The starting design was a nanobody (VHH) modelled against stonustoxin subunit beta, on a surface made largely of the target's strands.

Target sequence: MLVKEDQSRPDHPERFDHQDQVLCREGLTGRCYWEVERSGGVEIGVTYRGITRRGWGDDSRLGGNNKSWRLHCNDKGYTAWYNSSYTSIRLPPPVSTRVGVYVDRPAGSLSFYRVSPGVGGSSDTLTHIHTFWTTFTQEDLLPGFGFYGSGSSASLCGL

Starting binder sequence: EVKLVESGGGLVQPGGSLRLSCAASGFTKTPIFMGWYRQTPGKQRDLVADIDAGGIIRYGDSVKGRFTISRDNTKNTVYLQMNSLKPEDTAVYYCARATPKGFGLETYWGQGTQVTVSS

Here is the predicted structure of the unmutated complex.
């Protein structure tokens, strides 16, 4: 499912009034996994439903507050953000445009993986990027996406 | 048809060791994790150890330091080396493999292999 490309789709994901971000409507429960295929620079995140949707401030930015987490992605590498703090992650080649996201609510983990195509008929390779550890509350968690740079887009894979 | 086959269970004395194996066949999707859970009569299945697709390993608190999970991706097999076994480790041990289904997971289970730790 395409989340965004250079032009808006007629579908209307939940919108922020200023941040170039969208949220999926489906809540995440238990142990969840999904993959995102990106074009250009994107931010892949998870947030509680109650994140502020108004303004330019950190309280409405994925990973800018204590309600949300993000992975900032481009061809040069990854930066993981929570509560306006960050960690830069560089992985050896090959570069990939596909990211796997794994949430384990009971264990309190949110992990990101680089997904590289399998070789010789084997399964795809997952390389660990970063794990956030937290005690998740009972509030709904939602996948989210941010976009930066001209021409960026993201697609949810395998749904 | 997908299949998980456990082996290596049995009767062992306290302090002894066993090595469990679980061979997977028929799967076409990348496993998000594979590992081992155990169940005693009347109780829920508890995590023993699993290893996720990126190689991150988790252990249940009661087995950390005594059990070691490993995998051989060329054989689609995960192993559980169980050392310093205690009577409390007596249980049916199940191989588990989780694959994506929507935003969630579909977990496949083996038939289980009995481990009994007793004098």
């Amino acid at each position: 499912m395409l989340v965004k490309e250079d032009q808006s789709r007629p579908d209307h994901p939940e919108r922020f009034d200023h941040q170039d971000q969208v949220l999926c409507r489906e809540g995440l429960t238990g142990r969840c996994y999904w993959e995102v295929e990106r074009s250009g620079g994107v931010e892949i995140g998870v947030t509680y439903r109650g994140i502020t949707r108004r303004g330019w401030g950190d309280d409405s930015r994925l990973g800018g507050n204590n309600k949300s987490w993000r992975l900032h992605c481009n061809d040069k590498g990854y930066t993981a953000w929570y509560n306006s703090s960050y960690t830069s992650i560089r992985l050896p080649p090959p570069v990939s445009t596909r990211v796997g996201v794994y949430v384990d609510r009971p264990a309190g983990s949110l992990s990101f993986y680089r997904v590289s195509p399998g070789v010789g008929g084997s399964s795809d390779t997952l390389t660990h990027i970063h794990t956030f550890w937290t005690t998740f509350t009972q509030e709904d968690l939602l996948p989210g996406f941010g976009f930066y740079g001209s021409g960026s887009s993201a697609s949810l894979c395998g749904l | 048809e997908v299949k998980l086959v456990e082996s290596g269970g049995g009767l062992v004395q306290p302090g002894g060791s066993l090595r469990l194996s679980c061979a997977a066949s028929g799967f076409t999707k990348t496993p998000i994790f594979m590992g081992w859970y155990r169940q005693t009569p009347g109780k829920q299945r508890d995590l023993v150890a699993d290893i996720d697709a990126g190689g991150i390993i988790r252990y249940g608190d009661s087995v950390k330091g005594r059990f070691t999970i490993s995998r051989d991706n060329t054989k689609n097999t995960v192993y559980l080396q169980m050392n310093s076994l205690k009577p409390e480790d007596t249980a049916v041990y199940y191989c588990a493999r989780a694959t994506p289904k929507g935003f969630g997971l579909e977990t496949y289970w083996g038939q289980g292999t009995q481990v009994t730790v007793s004098s």

Numbering runs sequentially along each chain and follows no antibody scheme. Every structure and binding effect described here was computed, and none was measured.

In the binder's CDR1, T30 lay against target L126, I32 against target Y33 and Y102, and F33 against target R31. That arginine also met CDR2, forming a salt bridge with binder D50 and touching the similarly charged binder R58. In CDR3, P100 rested on target Y33 and L105 on target R31. Binder F103 sat among target L28, W34, P143 and L159, and shared a backbone hydrogen bond with target Y33.

Each trial made one substitution in the parent sequence, meaning the best design up to that point.

## Trial 1: P100A

The P100A variant's predicted affinity stayed level with that of the parent sequence. Alanine rested against target Y33 as proline had, suggesting that this CDR3 contact did not require the proline ring. P100 was retained.

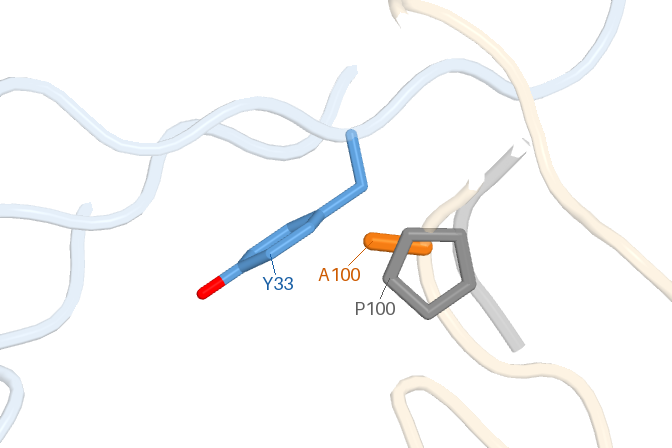
P100A beside target Y33, with the old side chain in gray, the new one in orange and the target in blue. Here and below, any dashes link polar atoms that lie close in one sampled model; some don't hold up in repeat predictions, and the text doesn't count them.

## Trial 2: R58Y

The computed effect of R58Y was strongly unfavorable for binding. The CDR2 arginine had leaned on target R31 despite their shared positive charge. Tyrosine removed that charge, but the variant could not be placed reliably on the target, so its contacts offered no explanation. R58 stayed.

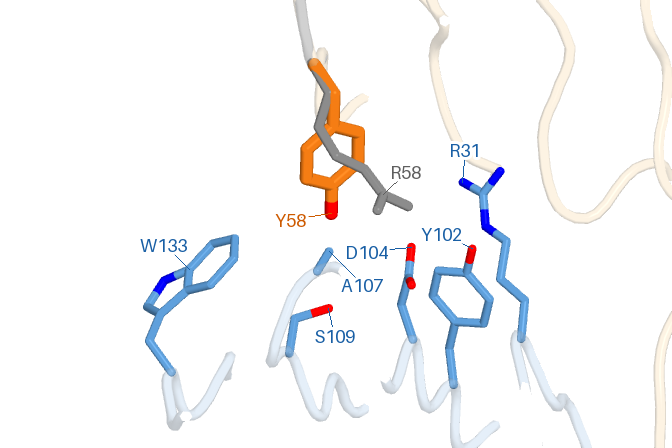
R58Y laid onto the parent's pose, near target R31, Y102, D104 and W133.

## Trial 3: G54W

With G54W, the binder's modelled hold on the target loosened. Glycine in CDR2 had only grazed target Y113, and the tryptophan variant gave no dependable binding geometry. The large indole may have lacked room, or the loop may have needed glycine's backbone freedom. G54 was kept.

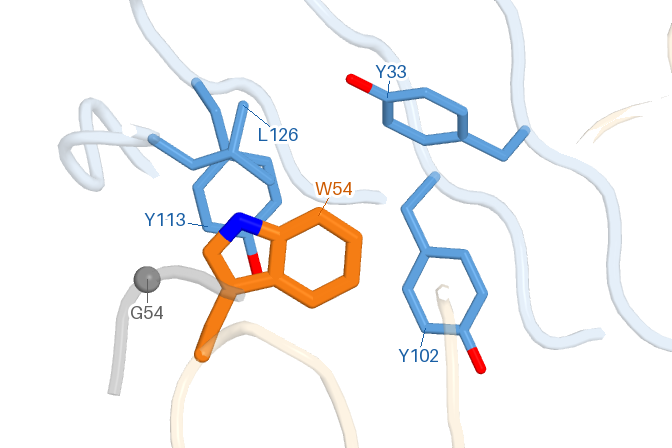
G54W with target Y33, Y102, Y113 and L126.

## Trial 4: F103R

F103R was predicted to leave the binder attached about as tightly as before. Phenylalanine had occupied the nonpolar patch around target W34 and bonded to the backbone of target Y33. Arginine merely brushed target E26, Y33, W34, L156 and C157. The contacts did not explain why so much lost packing was tolerated. F103 remained.

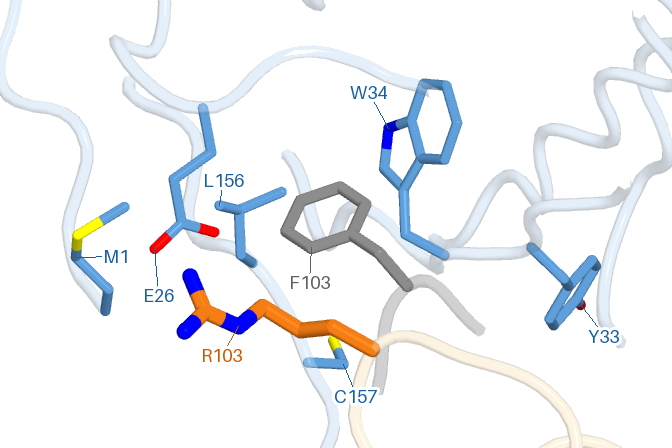
F103R, with the old binder laid onto the new pose, near target E26, Y33, W34, L156 and C157.

## Trial 5: T30P

Predicted binding improved after T30P. Threonine had lain against target L126, and proline kept that contact while also meeting D124 in the adjoining target loop. Because its ring restricts the backbone, proline may have steadied CDR1 as well as broadened the contact. This variant became the parent sequence.

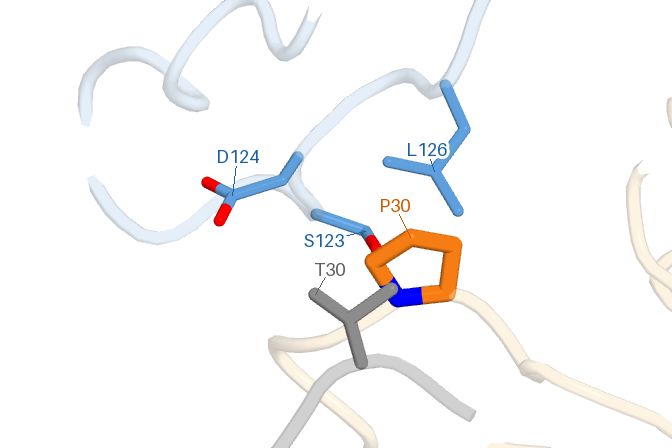
T30P beside target S123, D124 and L126.

## Trial 6: D52P

Computed against the parent sequence, D52P was strongly negative for binding. Aspartate had pressed against target Y102, whereas proline only skimmed target Y113. Binder R58 left target R31 for a salt bridge with target D104, and binder A53 reached target L126. Proline may have distorted CDR2 at a cost that these new contacts could not repay. D52 stayed.

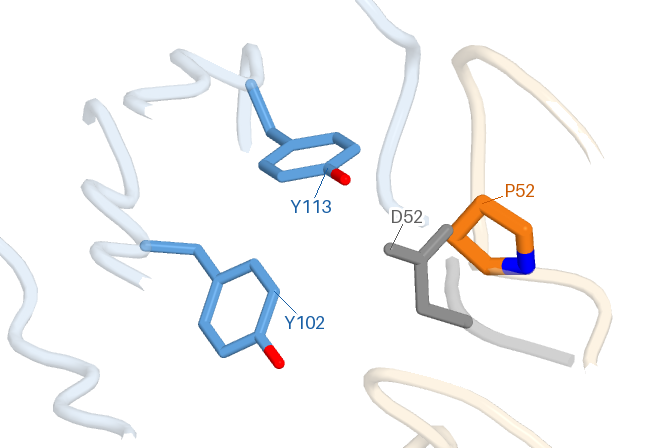
D52P with target Y102 and Y113.

## Trial 7: I32V

The I32V variant's predicted affinity rose above that of the parent sequence. Valine, branched like isoleucine but one carbon smaller, preserved the packing against target Y33 and Y102, while binder A53 gained contact with target L126. The smaller side chain perhaps let the neighboring loop settle closer. V32 was carried forward with P30.

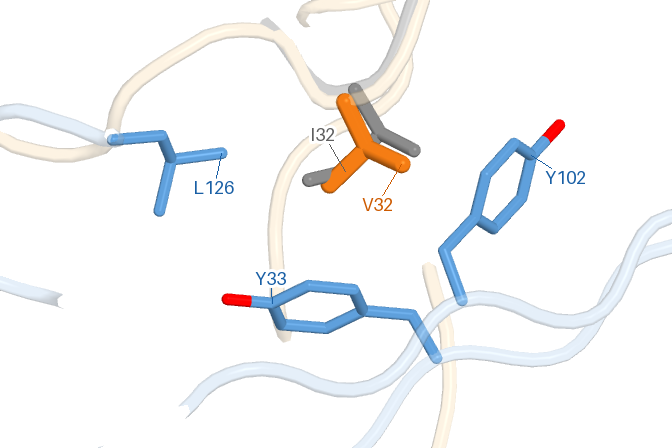
I32V with target Y33, Y102 and L126.

## Trial 8: G104S

The modelled effect of G104S on binding was neutral. The CDR3 glycine had shared a backbone hydrogen bond with target Y33, a residue that serine scarcely reached. That bond may have contributed little on balance, as can happen when water is available to replace it. G104 was retained.

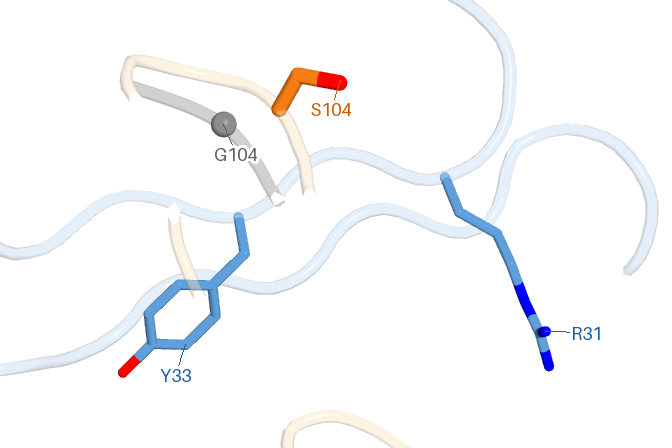
G104S near target R31 and Y33.

## Trial 9: G102V

With G102V, the binder's predicted grip weakened. Glycine had made glancing contact with target Y33, C157 and G158, and valine made similarly faint contact with target C157 and L159. These contacts explained little, though a branched side chain may have hindered the bend of CDR3. The substitution was dropped.

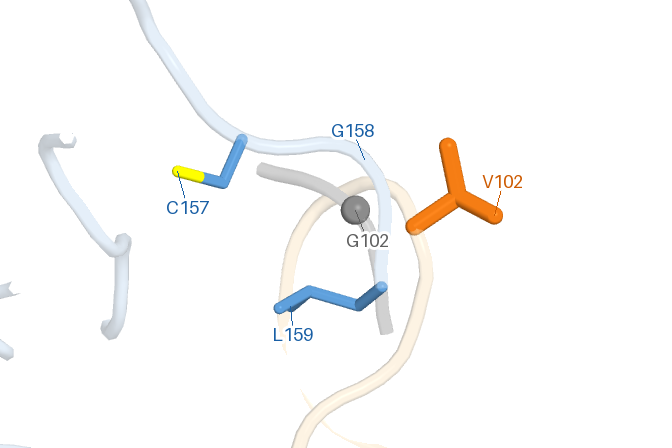
G102V beside target C157, G158 and L159.

## Trial 10: P30T

P30T, a return to the starting residue, was predicted to leave the binder far less tightly bound. Threonine still met target L126 but exchanged proline's packing on target D124 for a hydrogen bond to its backbone. Binder T28 lost its own backbone bond to D124, and binder R58 left target R31, although binder I56 gained target T131. Proline had plausibly helped align its neighbors, and it was kept.

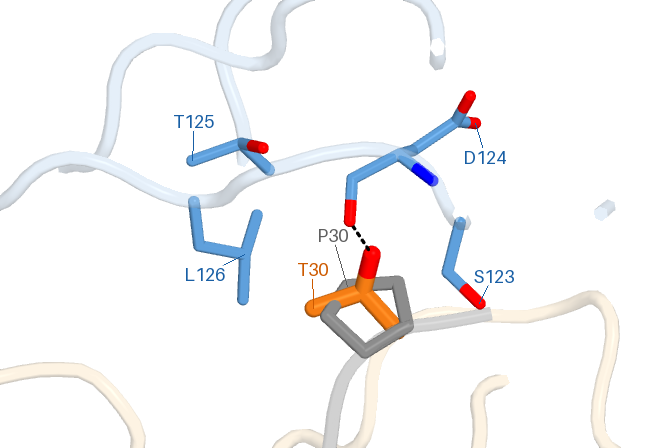
P30T with target S123, D124, T125 and L126.

## Trial 11: F33Q

Modelled binding deteriorated after F33Q. The binder's phenylalanine had lain against target R31, while glutamine hydrogen-bonded to target R31 and Y102. Binder L105 gained contact with Y102, but CDR2 lost the D50 salt bridge and R58 packing at R31, along with D52 packing at Y102. The aromatic ring may have held the target arginine in place for its other partners. F33 stayed.

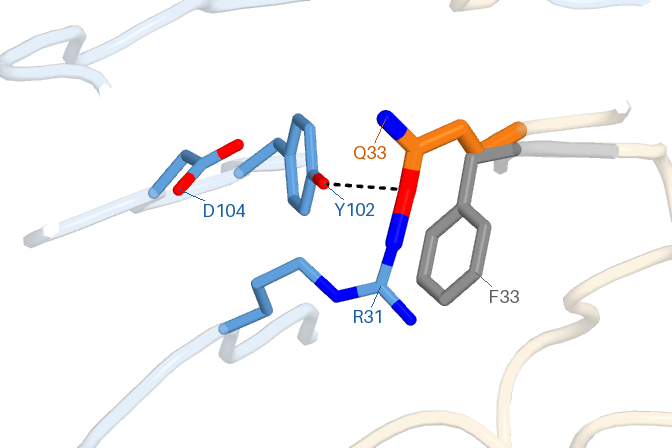
F33Q with target R31, Y102 and D104.

## Trial 12: L105K

Relative to the parent sequence, the computed outcome of L105K was sharply negative for binding. Leucine in CDR3 had rested on target Y33, and no trustworthy placement emerged for the lysine variant. A positive charge might be costly to bury there, especially near target R31, but that remained an inference. L105 was retained.

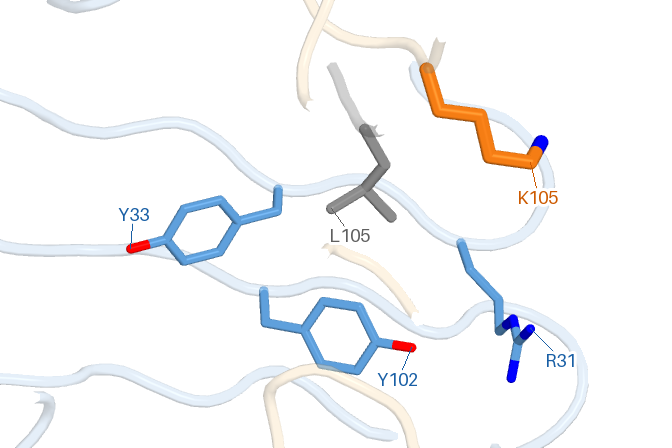
L105K near target R31, Y33 and Y102.

## Trial 13: P30H

The P30H variant's expected affinity sank far below that of the parent sequence. Histidine kept proline's contacts with target D124 and L126, added packing against target Y33, and hydrogen-bonded to target Y33 and E35. These additions did not account for the decline, which could reflect the loss of proline's backbone restraint. P30 remained.

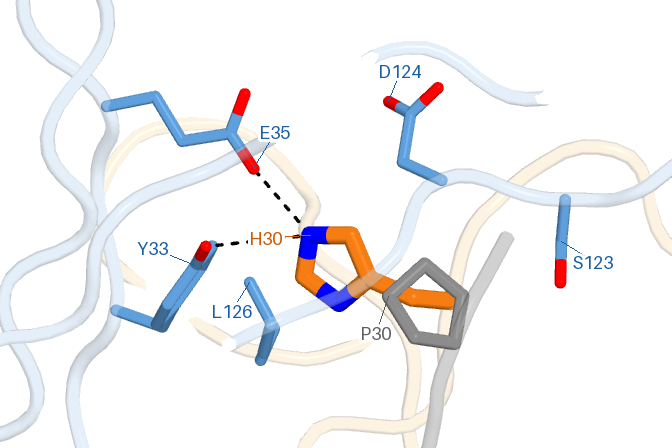
P30H with target Y33, E35, S123, D124 and L126.

## Trial 14: P31A

The predicted effect of P31A was strongly favorable for binding. Both proline and alanine only grazed target L126, but binder F27 gained a backbone hydrogen bond with target S123. Removing the second of two consecutive prolines may have freed CDR1 to line up along the target loop. A31 joined P30 and V32 in the parent sequence.

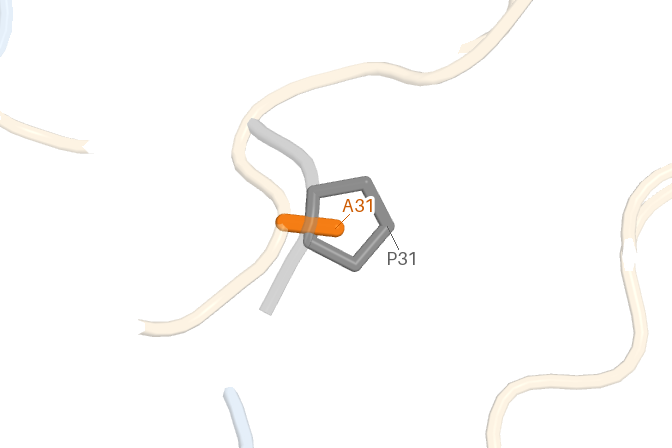
P31A, with no target residue close enough to be drawn.

## Trial 15: P30T

With P30T, now made beside A31, the binder's computed hold loosened greatly. Threonine retained target L126 but lost target D124. The backbone bonds from binder F27 and T28 to target S123 and D124 disappeared, as did the packing of binder L105 on target Y33. This again suggested that proline organized CDR1, and P30 was kept.

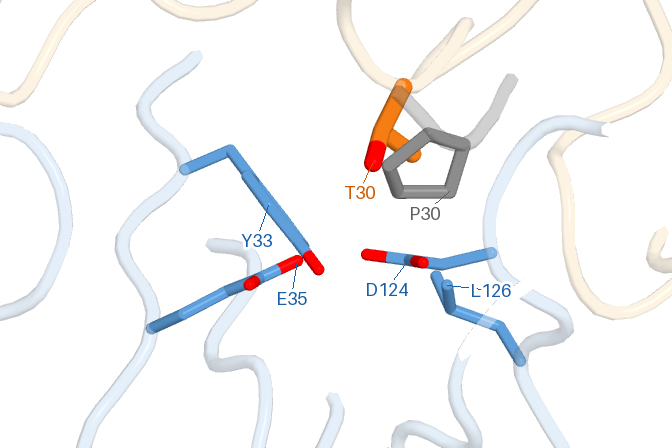
P30T with target Y33, E35, D124 and L126.

## The resulting design

The best design in the series carried T30P, P31A and I32V, all in CDR1. Its interface was modelled with confidence, and its predicted binding was far better than that of the starting design.

Final binder sequence: EVKLVESGGGLVQPGGSLRLSCAASGFTKPAVFMGWYRQTPGKQRDLVADIDAGGIIRYGDSVKGRFTISRDNTKNTVYLQMNSLKPEDTAVYYCARATPKGFGLETYWGQGTQVTVSS

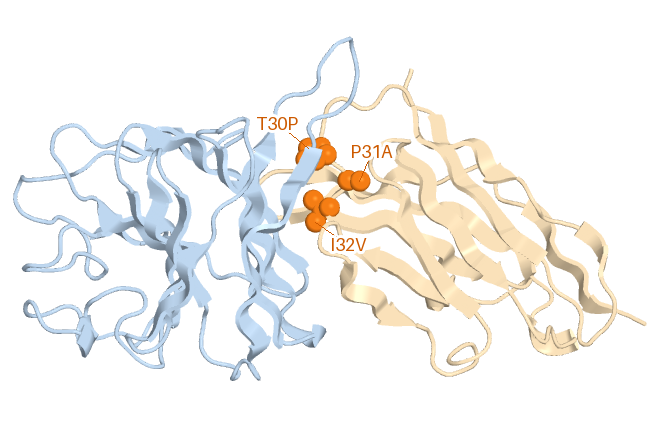
The whole final complex, with the target in pale blue, the binder in pale orange and the side chains that differ from the start as orange spheres.

Against this target, the predictions favored a CDR1 whose backbone, at F27 and T28, paired with target S123 and D124. The preferred side chains were proline at binder position 30 against target D124 and L126, alanine at 31, and a compact valine at 32 against target Y33 and Y102. Around target R31, they favored an aromatic ring at binder position 33, arginine at 58 and nonpolar leucine at 105, alongside a D50 salt bridge that was never tested directly. Binder F103 covered a nonpolar patch, although arginine was tolerated there, as were alanine at 100 and serine at 104.

The predictions argued against bulky replacements for binder glycines 54 and 102, proline at 52, tyrosine at 58 and lysine at 105. They also disfavored threonine or histidine at 30 and glutamine at 33, even where these formed new hydrogen bonds. Loop shape and existing packing appeared to matter more than added polar side-chain contacts.